Client: The target is a MoaB/Mog domain-containing protein from Eubacteriales: MTGELIFYAARKTSLCERSLRKSFSELDMIAGESNFAANCKALGELVVSSLQTNDIVFVTGGLDIGGDTDSPSVFARALADNPPKEMKRLKNSSGSDGYVFATESQAIILLPDDPQQIESIMNGALRGFLKRYRENKMIA

My starting antibody Fv, with heavy (HC) and light (LC) chains each numbered sequentially: VH: QVQLQQSGPGLVKPSQTLSLTCAISGDSISTLFSAWNWIRQSPSRGLEWLGRIFYFSTWRNDYALSVKSRITINPDTSKNQFSLQLNSVTPEDTAVYYCAREYDDIDGFEMIWGQGTLVTVSS VL: DIQMTQSPSSLSASVGDRVTITCRASQTIYSRLAWYQQKPGKAPKLLIYAASSLQSGVPSRFSGSGSGTDFTLTISSLQPEDFATYYCQQYDDLYTFGQGTKVEIK

Folding the sequences together gives this model.
């Protein structure tokens, strides 16, 4: 199971990347390259490109900027014609909630731009989700 | 913390339109990944999902095939409410009607139900 | 439309008995199945989601199993407060409920 990292309107990107790659190693995930999106159009284009070669795309940042350019709003518009079957929140007691947009084969995961919050989410309920998601893909 | 309060008439004549309203407190009707459902229950058919609305870029509706030609569910964002209209009712539409908020997070599937409204379709 | 078939429609059991209720989907719903308990005059209460995940606050005597098309709700030791009607619900493609299983205590 392969995952790619995209940073969008993110702070602490080097620390966030380190936390994510640590979690990828602990989950036996193949880590892709890191990319940066300068705006919401570039974010959409990068995610589409990334999903051609990756199973999962992790988008870090953009949850706290508010308005129509926050990452959840960008993906709600981008997926408007084809809403995924699984749309879930990642509860975060320390900041903005994350989001999961998933089909049976591919997922987009939206994370906060804080390394401690990332580690908490990745080691918490998202860990169980990713293990089950990998198992379902291997069976299918 | 989320609560749903239903209102509407409990008696409707055949061929008329059944109308119910569900008021939401503790959450916004426009919250992403929340869906607002109508479900009914009768002794003959048990629990029957009728339809839902949710906001995902635009307002969207899904209706059960059995009622799709007669049902309308609308949001009222200014009042934080949603409504059910079921046209051309017959006595077979007599049921307890529930509104329900569906909220899907990664740790669980959550459904919060209104108090229920008995609607009798009778002359 | 995904049809859900529960069995039995009703059953009688004694306190302490193991009770099993089955639900069959007309096509695969993977593990996207919920179980509800309903007592007279009240809205249904969620017991199990994702076929086997126990909802917070639900006693551990309740368990769910199955995947694909065949699912089971088990009550390991029936208690007096478990007298109710039980429903399965698929949430893979919109929602469909089973017709219910009434559990009566002898």
């Amino acid at each position: 199971m392969t995952g790619e990292l995209i940073f969008y309107a993110a702070r602490k990107t080097s620390l966030c990347e380190r936390s994510l790659r640590k979690s990828f190693s602990e989950l036996d995930m193949i880590a892709g390259e890191s990319n940066f999106a300068a705006n919401c159009k570039a974010l959409g284009e990068l995610v589409v490109s990334s999903l051609q070669t990756n199973d999962i795309v992790f988008v870090t940042g953009g949850l706290d900027i508010g308005g129509d350019t926050d990452s959840p709003s960008v993906f709600a518009r981008a997926l408007a014609d084809n809403p995924p079957k699984e749309m879930k929140r990642l509860k975060n007691s320390s900041g903005s909630d994350g989001y999961v947009f998933a089909t049976e084969s591919q997922a987009i995961i939206l994370l906060p731009d804080d390394p401690q919050q990332i580690e908490s989410i990745m080691n918490g309920a998202l860990r169980g989700f990713l293990k089950r998601y990998r198992e379902n893909k291997m069976i299918a | 913390q989320v609560q749903l309060q239903q209102s509407g008439p409990g008696l409707v004549k055949p061929s008329q339109t059944l109308s119910l309203t569900c008021a939401i407190s503790g959450d916004s009707i426009s919250t992403l990944f929340s869906a607002w459902n109508w479900i009914r229950q009768s002794p003959s058919r048990g629990l029957e999902w009728l339809g839902r609305i949710f906001y995902f870029s635009t307002w969207r509706n899904d209706y059960a095939l059995s009622v799709k030609s007669r049902i309308t569910i609308n949001p009222d964002t200014s009042k934080n409410q949603f409504s059910l209209q079921l046209n051309s009712v017959t006595p077979e539409d007599t049921a307890v009607y529930y509104c329900a908020r569906e909220y899907d997070d990664i740790d669980g599937f959550e459904m919060i139900w209104g108090q229920g409204t008995l609607v009798t379709v009778s002359s | 439309d995904i049809q859900m078939t529960q069995s039995p429609s009703s059953l009688s059991a004694s306190v302490g008995d193991r009770v099993t209720i089955t639900c069959r989907a007309s096509q695969t719903i993977y593990s996207r199945l919920a179980w509800y308990q309903q007592k007279p005059g009240k809205a249904p209460k969620l017991l199990i989601y994702a076929a086997s995940s126990l909802q917070s606050g639900v006693p551990s005597r309740f368990s769910g199993s199955g995947s694909g098309t065949d699912f089971t709700l088990t009550i390991s030791s029936l208690q007096p407060e478990d007298f109710a009607t039980y429903y399965c619900q698929q949430y893979d493609d919109l929602y469909t409920f089973g017709q219910g299983t009434k559990v009566e205590i002898k």

Where is the site?

Consultant: It centers on the target's Glu86–Leu90 strand and neighboring Tyr99–Phe101, flanked by helices bearing Ala76 and Phe129. All structures and binding outcomes here are computed, not measured.

Client: Would glutamine in place of HC Tyr103 disrupt binding?

Consultant: No, predicted binding improves greatly, making this the working design. Both CDR-H3 side chains rest against target Arg89, but with glutamine, HC Asp105 gains a salt bridge to that arginine and HC Ile106 reaches target Val100. The slimmer residue may let the loop settle.

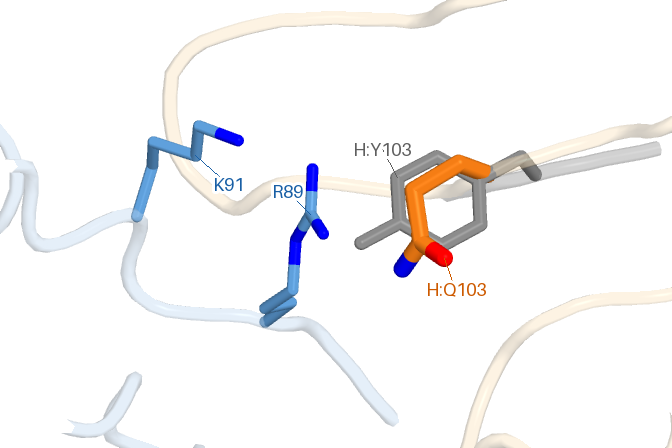
Glutamine (orange, new) replaces HC Tyr103 (gray, old) near target Arg89 and Lys91 (blue). Here and below, any dashes link polar atoms that lie close in one sampled model; the text goes by what most predictions agree on, which may be fewer bonds.

Client: Hypothetically, would asparagine for HC Arg60 and glutamate for HC Asp105 make binding worse or better?

Consultant: Far worse, as modelled. Position 60 in CDR-H2 loses its hydrogen bond to target Ala80's backbone, and the longer acid pairs with target Lys91 instead of Arg89.

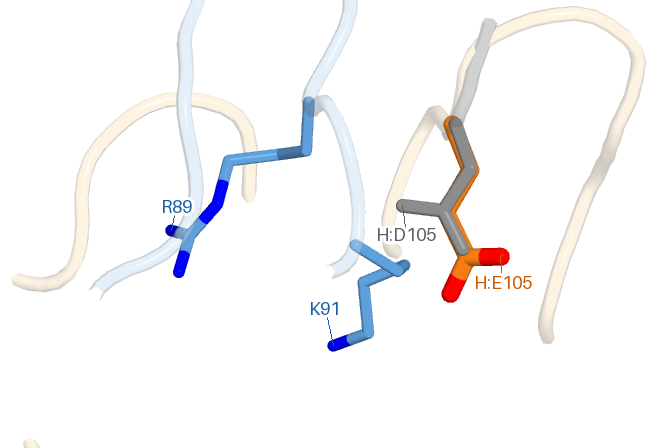
Glutamate replaces HC Asp105 near target Arg89 and Lys91.

Client: Predict the consequence of glycine and leucine, respectively, at those same positions.

Consultant: Probably no change in engagement, so the working design stands. The Ala80 bond and Arg89 salt bridge vanish, but leucine lies against target Arg89, which gains hydrogen bonds from HC Thr31 and Leu32. Neither lost interaction seems essential.

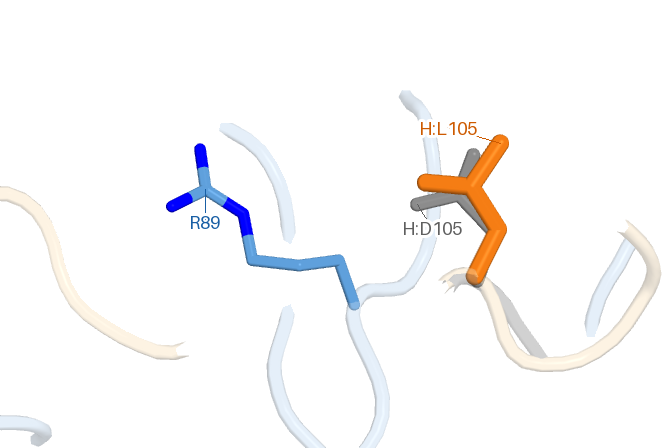
Leucine replaces HC Asp105 beside target Arg89.

Client: Do leucines in place of HC Phe56 and Ser57 sacrifice binding strength?

Consultant: Yes, predicted strength falls. In CDR-H2, phenylalanine covers target Ala76, Leu79, Pro83, Met87 and Phe101, whereas leucine reaches only Ala76. Position 57 shifts from target Ala76 to Arg77. Underfilling that hydrophobic patch is the likely cost.

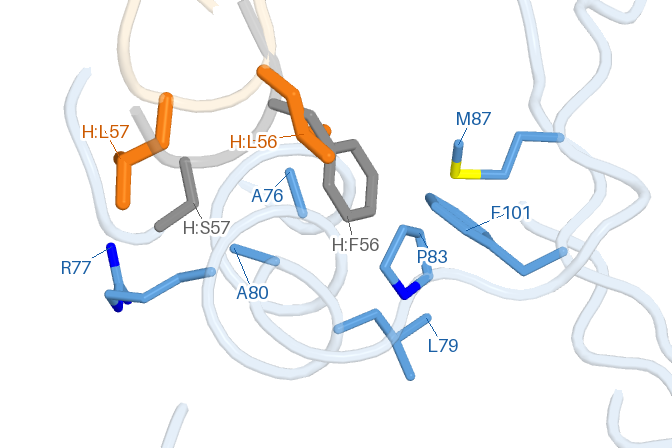
Leucines replace HC Phe56 and Ser57 near target Ala76, Arg77, Leu79, Met87 and Phe101.

Client: Would aspartate for HC Gln103 and tyrosine for HC Asp104 disrupt binding?

Consultant: Yes, binding is expected to weaken. The new aspartate pairs with target Arg89, but HC Asp105 stops doing so. Tyrosine keeps the backbone hydrogen bond to Arg89 while losing the salt bridge to target Lys88, suggesting a net loss of charge pairing.

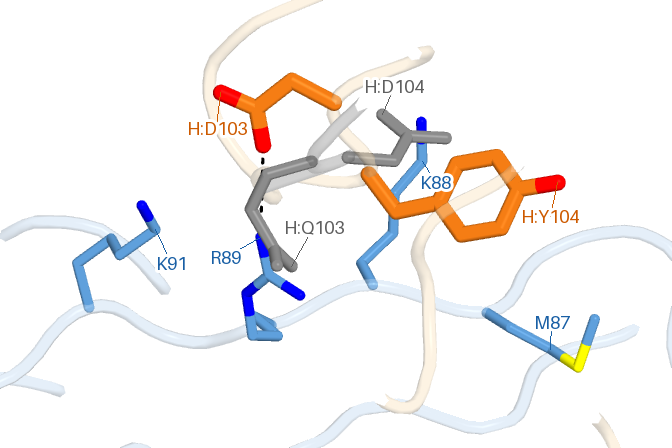
Aspartate and tyrosine replace HC Gln103 and Asp104 near target Lys88 and Arg89.

Client: Would tyrosine for HC Phe33, lysine for HC Asp107 and glycine for LC Leu94 help or hurt?

Consultant: They are predicted to hurt badly. Beforehand, Phe33 in CDR-H1 nestles against target Met87, Lys88, Tyr99 and Phe101, Asp107 touches target Ala125, and Leu94 has no lasting contact. The mutant cannot be placed reliably, so the cause stays unclear.

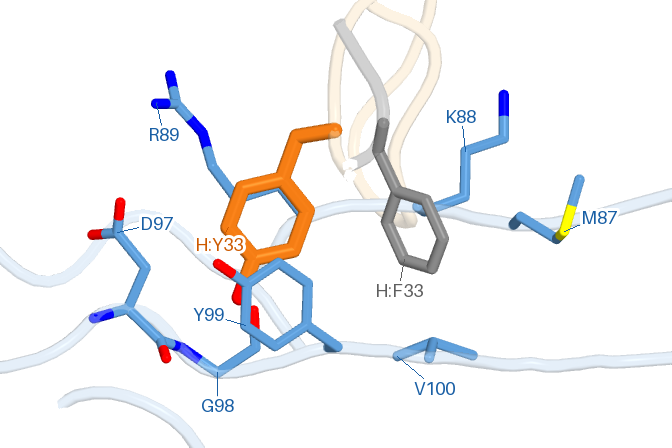
Tyrosine replaces HC Phe33, overlaid on the earlier pose near target Met87, Lys88 and Tyr99.

Client: Predict the consequence of threonine in place of HC Ile106.

Consultant: Probably much weaker engagement. This CDR-H3 position keeps its backbone bond to target Arg89 and touches Leu90 and Ala125, but loses the target's Lys88, Val100 and Phe129. The smaller, more polar side chain apparently fills this hydrophobic pocket poorly here.

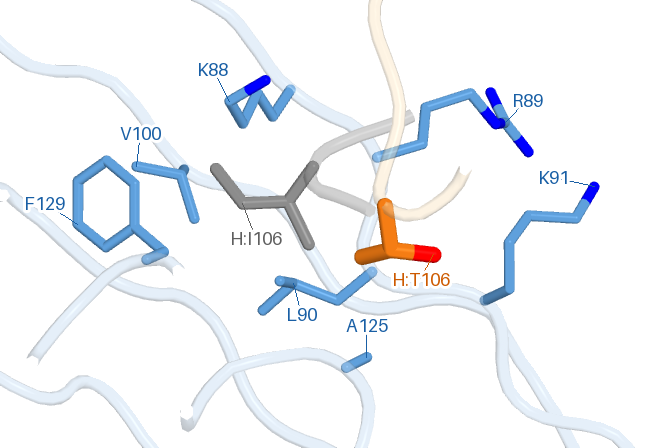
Threonine replaces HC Ile106 near target Leu90, Val100, Ala125 and Phe129.

Client: Does combining that threonine with tyrosine for HC Phe33 sacrifice strength?

Consultant: No, predicted strength improves, and both enter the working design. Threonine now retains the Lys88, Val100 and Phe129 contacts and hydrogen-bonds to target Ala125's backbone, while its own backbone bonds to target Arg132. Tyrosine trades target Met87 and Phe101 for Arg89. Since threonine alone fares badly, its fit seems to depend on its surroundings.

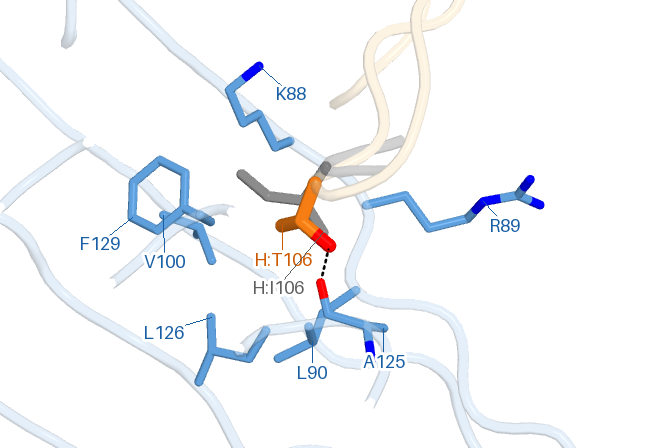
Threonine replaces HC Ile106 near target Lys88, Val100, Ala125 and Phe129.

Client: Would arginine for HC Thr58 and asparagine for HC Asp105 disrupt binding?

Consultant: No, modelled binding is enhanced, and both carry forward. Threonine has no stable contact, while arginine grazes target Ala80 and Asp81. Asparagine gives up the salt bridge but lies against target Arg89 and Lys91. HC Gln103 now hydrogen-bonds to Arg89, and HC Glu110 takes over from Asp107 in pairing with Lys91. Either substitution could be responsible.

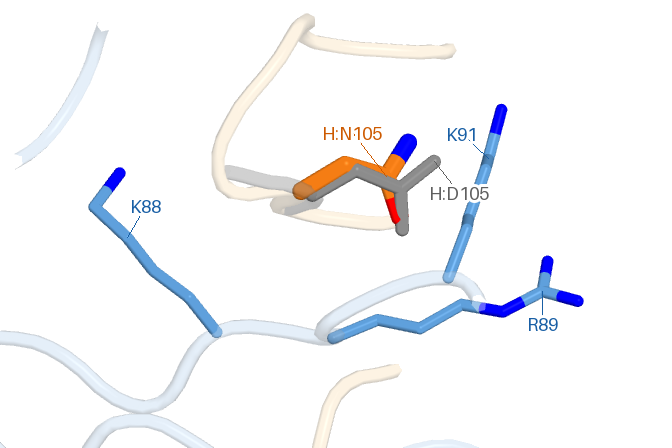
Asparagine replaces HC Asp105 near target Arg89 and Lys91.

Client: Hypothetically, would methionine for HC Phe56 and glutamine for HC Asp104 be worse or better?

Consultant: Far worse by prediction, with no dependable binding arrangement to inspect. The mutant removes both the ring on the hydrophobic patch and the charge facing target Lys88, and either might matter.

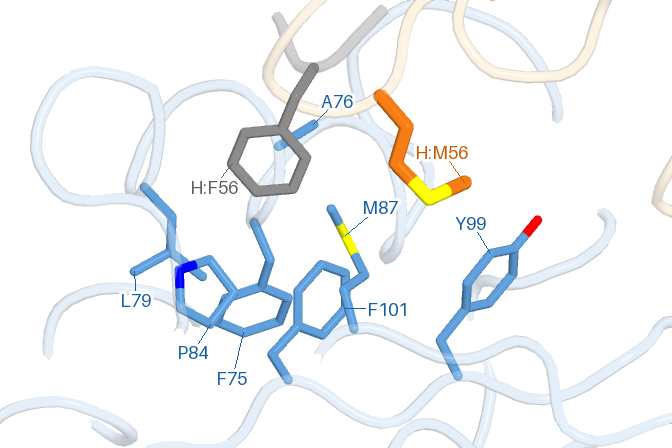
Methionine replaces HC Phe56 near target Ala76, Leu79, Met87 and Phe101.

Client: Predict the consequence of phenylalanine for HC Tyr33, leucine for HC Phe54 and proline for LC Tyr30.

Consultant: Probably stronger engagement, so this becomes the working design. Phenylalanine regains target Met87 and Phe101, plausibly suiting those nonpolar neighbors, while position 54 lets go of Met87. LC position 30 has no persistent contact either way. HC Thr31 and Leu32 gain hydrogen bonds to target Arg89, and Gln103 loses its own. Credit belongs to the set.

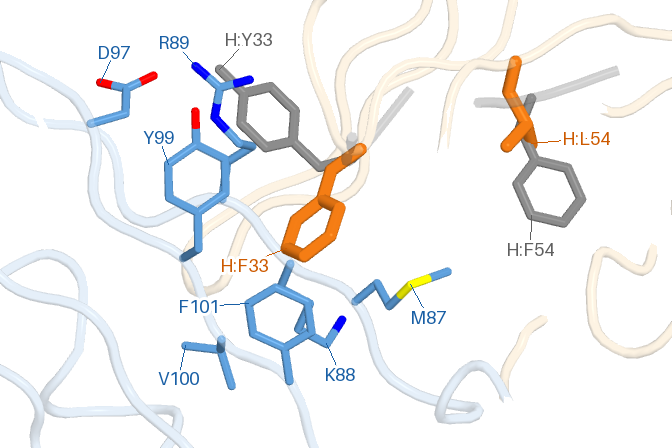
Phenylalanine and leucine replace HC Tyr33 and Phe54 near target Met87, Tyr99 and Phe101.

Client: Do methionine for HC Phe56, serine for HC Thr106 and asparagine for LC Asp93 sacrifice strength?

Consultant: Yes, the predicted loss is large. Methionine keeps most of the ring's contacts, and LC position 93 stays unengaged. Serine bonds to target Lys91's backbone but loses the Val100 and Phe129 packing and the Ala125 and Arg132 bonds. Threonine's missing methyl group may be to blame.

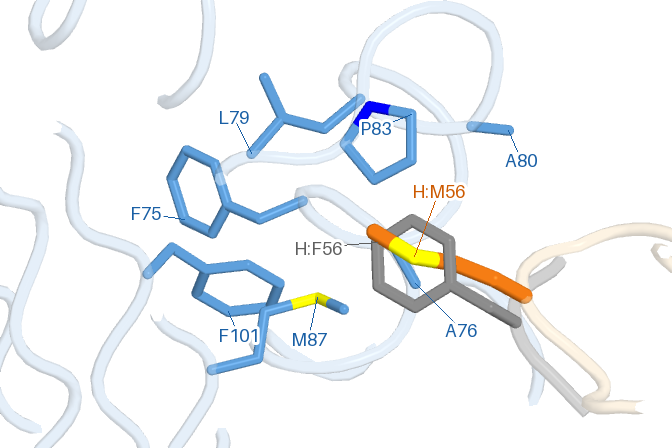
Methionine replaces HC Phe56 near target Leu79, Ala80, Met87 and Phe101.

Client: Would methionine for HC Phe33 and aspartate for HC Thr106 disrupt binding?

Consultant: Yes, severely, in the model. Methionine keeps the ring's partners except target Arg89, but aspartate merely brushes target Ala125, and even the backbone bond to Arg89 goes. A charge probably suits that hydrophobic pocket poorly.

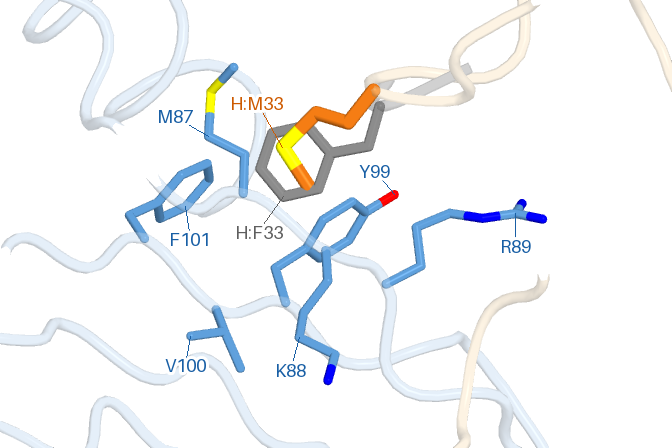
Methionine replaces HC Phe33 near target Met87, Arg89, Tyr99 and Phe101.

Client: Would alanine for HC Asp104 and histidine for HC Glu110 make binding worse or better?

Consultant: Much worse, as computed. These CDR-H3 salt bridges to target Lys88 and Lys91 disappear, although alanine keeps the backbone bond to Arg89. This basic stretch appears to need acidic partners.

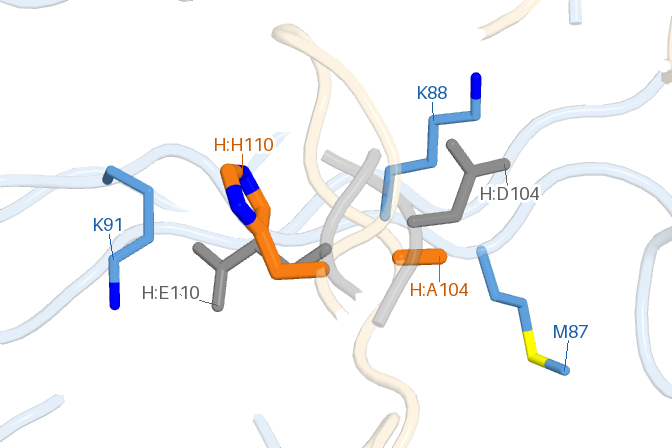
Alanine and histidine replace HC Asp104 and Glu110 near target Lys88 and Lys91.

Client: Which design is best overall?

Consultant: The one carrying HC Leu54, Arg58, Gln103, Asn105 and Thr106 with LC Pro30, predicted to bind far better than the start: VH: QVQLQQSGPGLVKPSQTLSLTCAISGDSISTLFSAWNWIRQSPSRGLEWLGRILYFSRWRNDYALSVKSRITINPDTSKNQFSLQLNSVTPEDTAVYYCAREQDNTDGFEMIWGQGTLVTVSS VL: DIQMTQSPSSLSASVGDRVTITCRASQTIPSRLAWYQQKPGKAPKLLIYAASSLQSGVPSRFSGSGSGTDFTLTISSLQPEDFATYYCQQYDDLYTFGQGTKVEIK

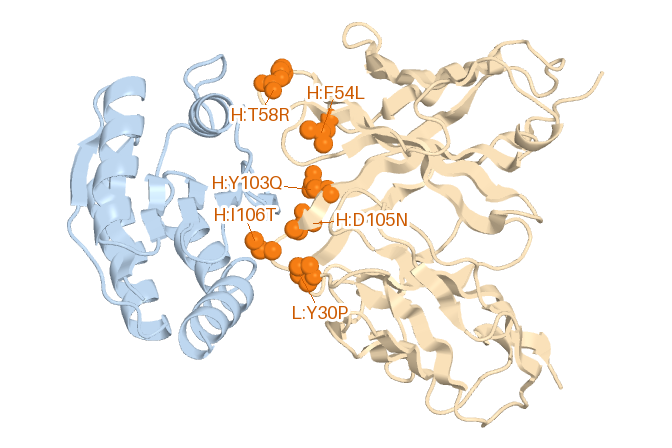
The final complex shows the target in pale blue, the binder in pale orange and changed side chains as orange spheres.

Client: What does this target want from a binder?

Consultant: The predictions favor aromatic rings at HC 33 and 56, flanking target Met87 and Phe101, and glutamine over tyrosine at HC 103. They favor backbone bonds from HC 104 and 106 to target Arg89, and acids at HC 104 and 110 for target Lys88 and Lys91. At the rim, HC Arg58 pairs with target Asp81, and LC Asp92 with target Lys85.

HC 106 does best with a branched side chain reaching target Val100 and Phe129: isoleucine, or threonine in suitable surroundings. Avoid serine or aspartate there, replacing HC Phe56, or neutralizing HC Asp104, though those warnings all come from combined substitutions.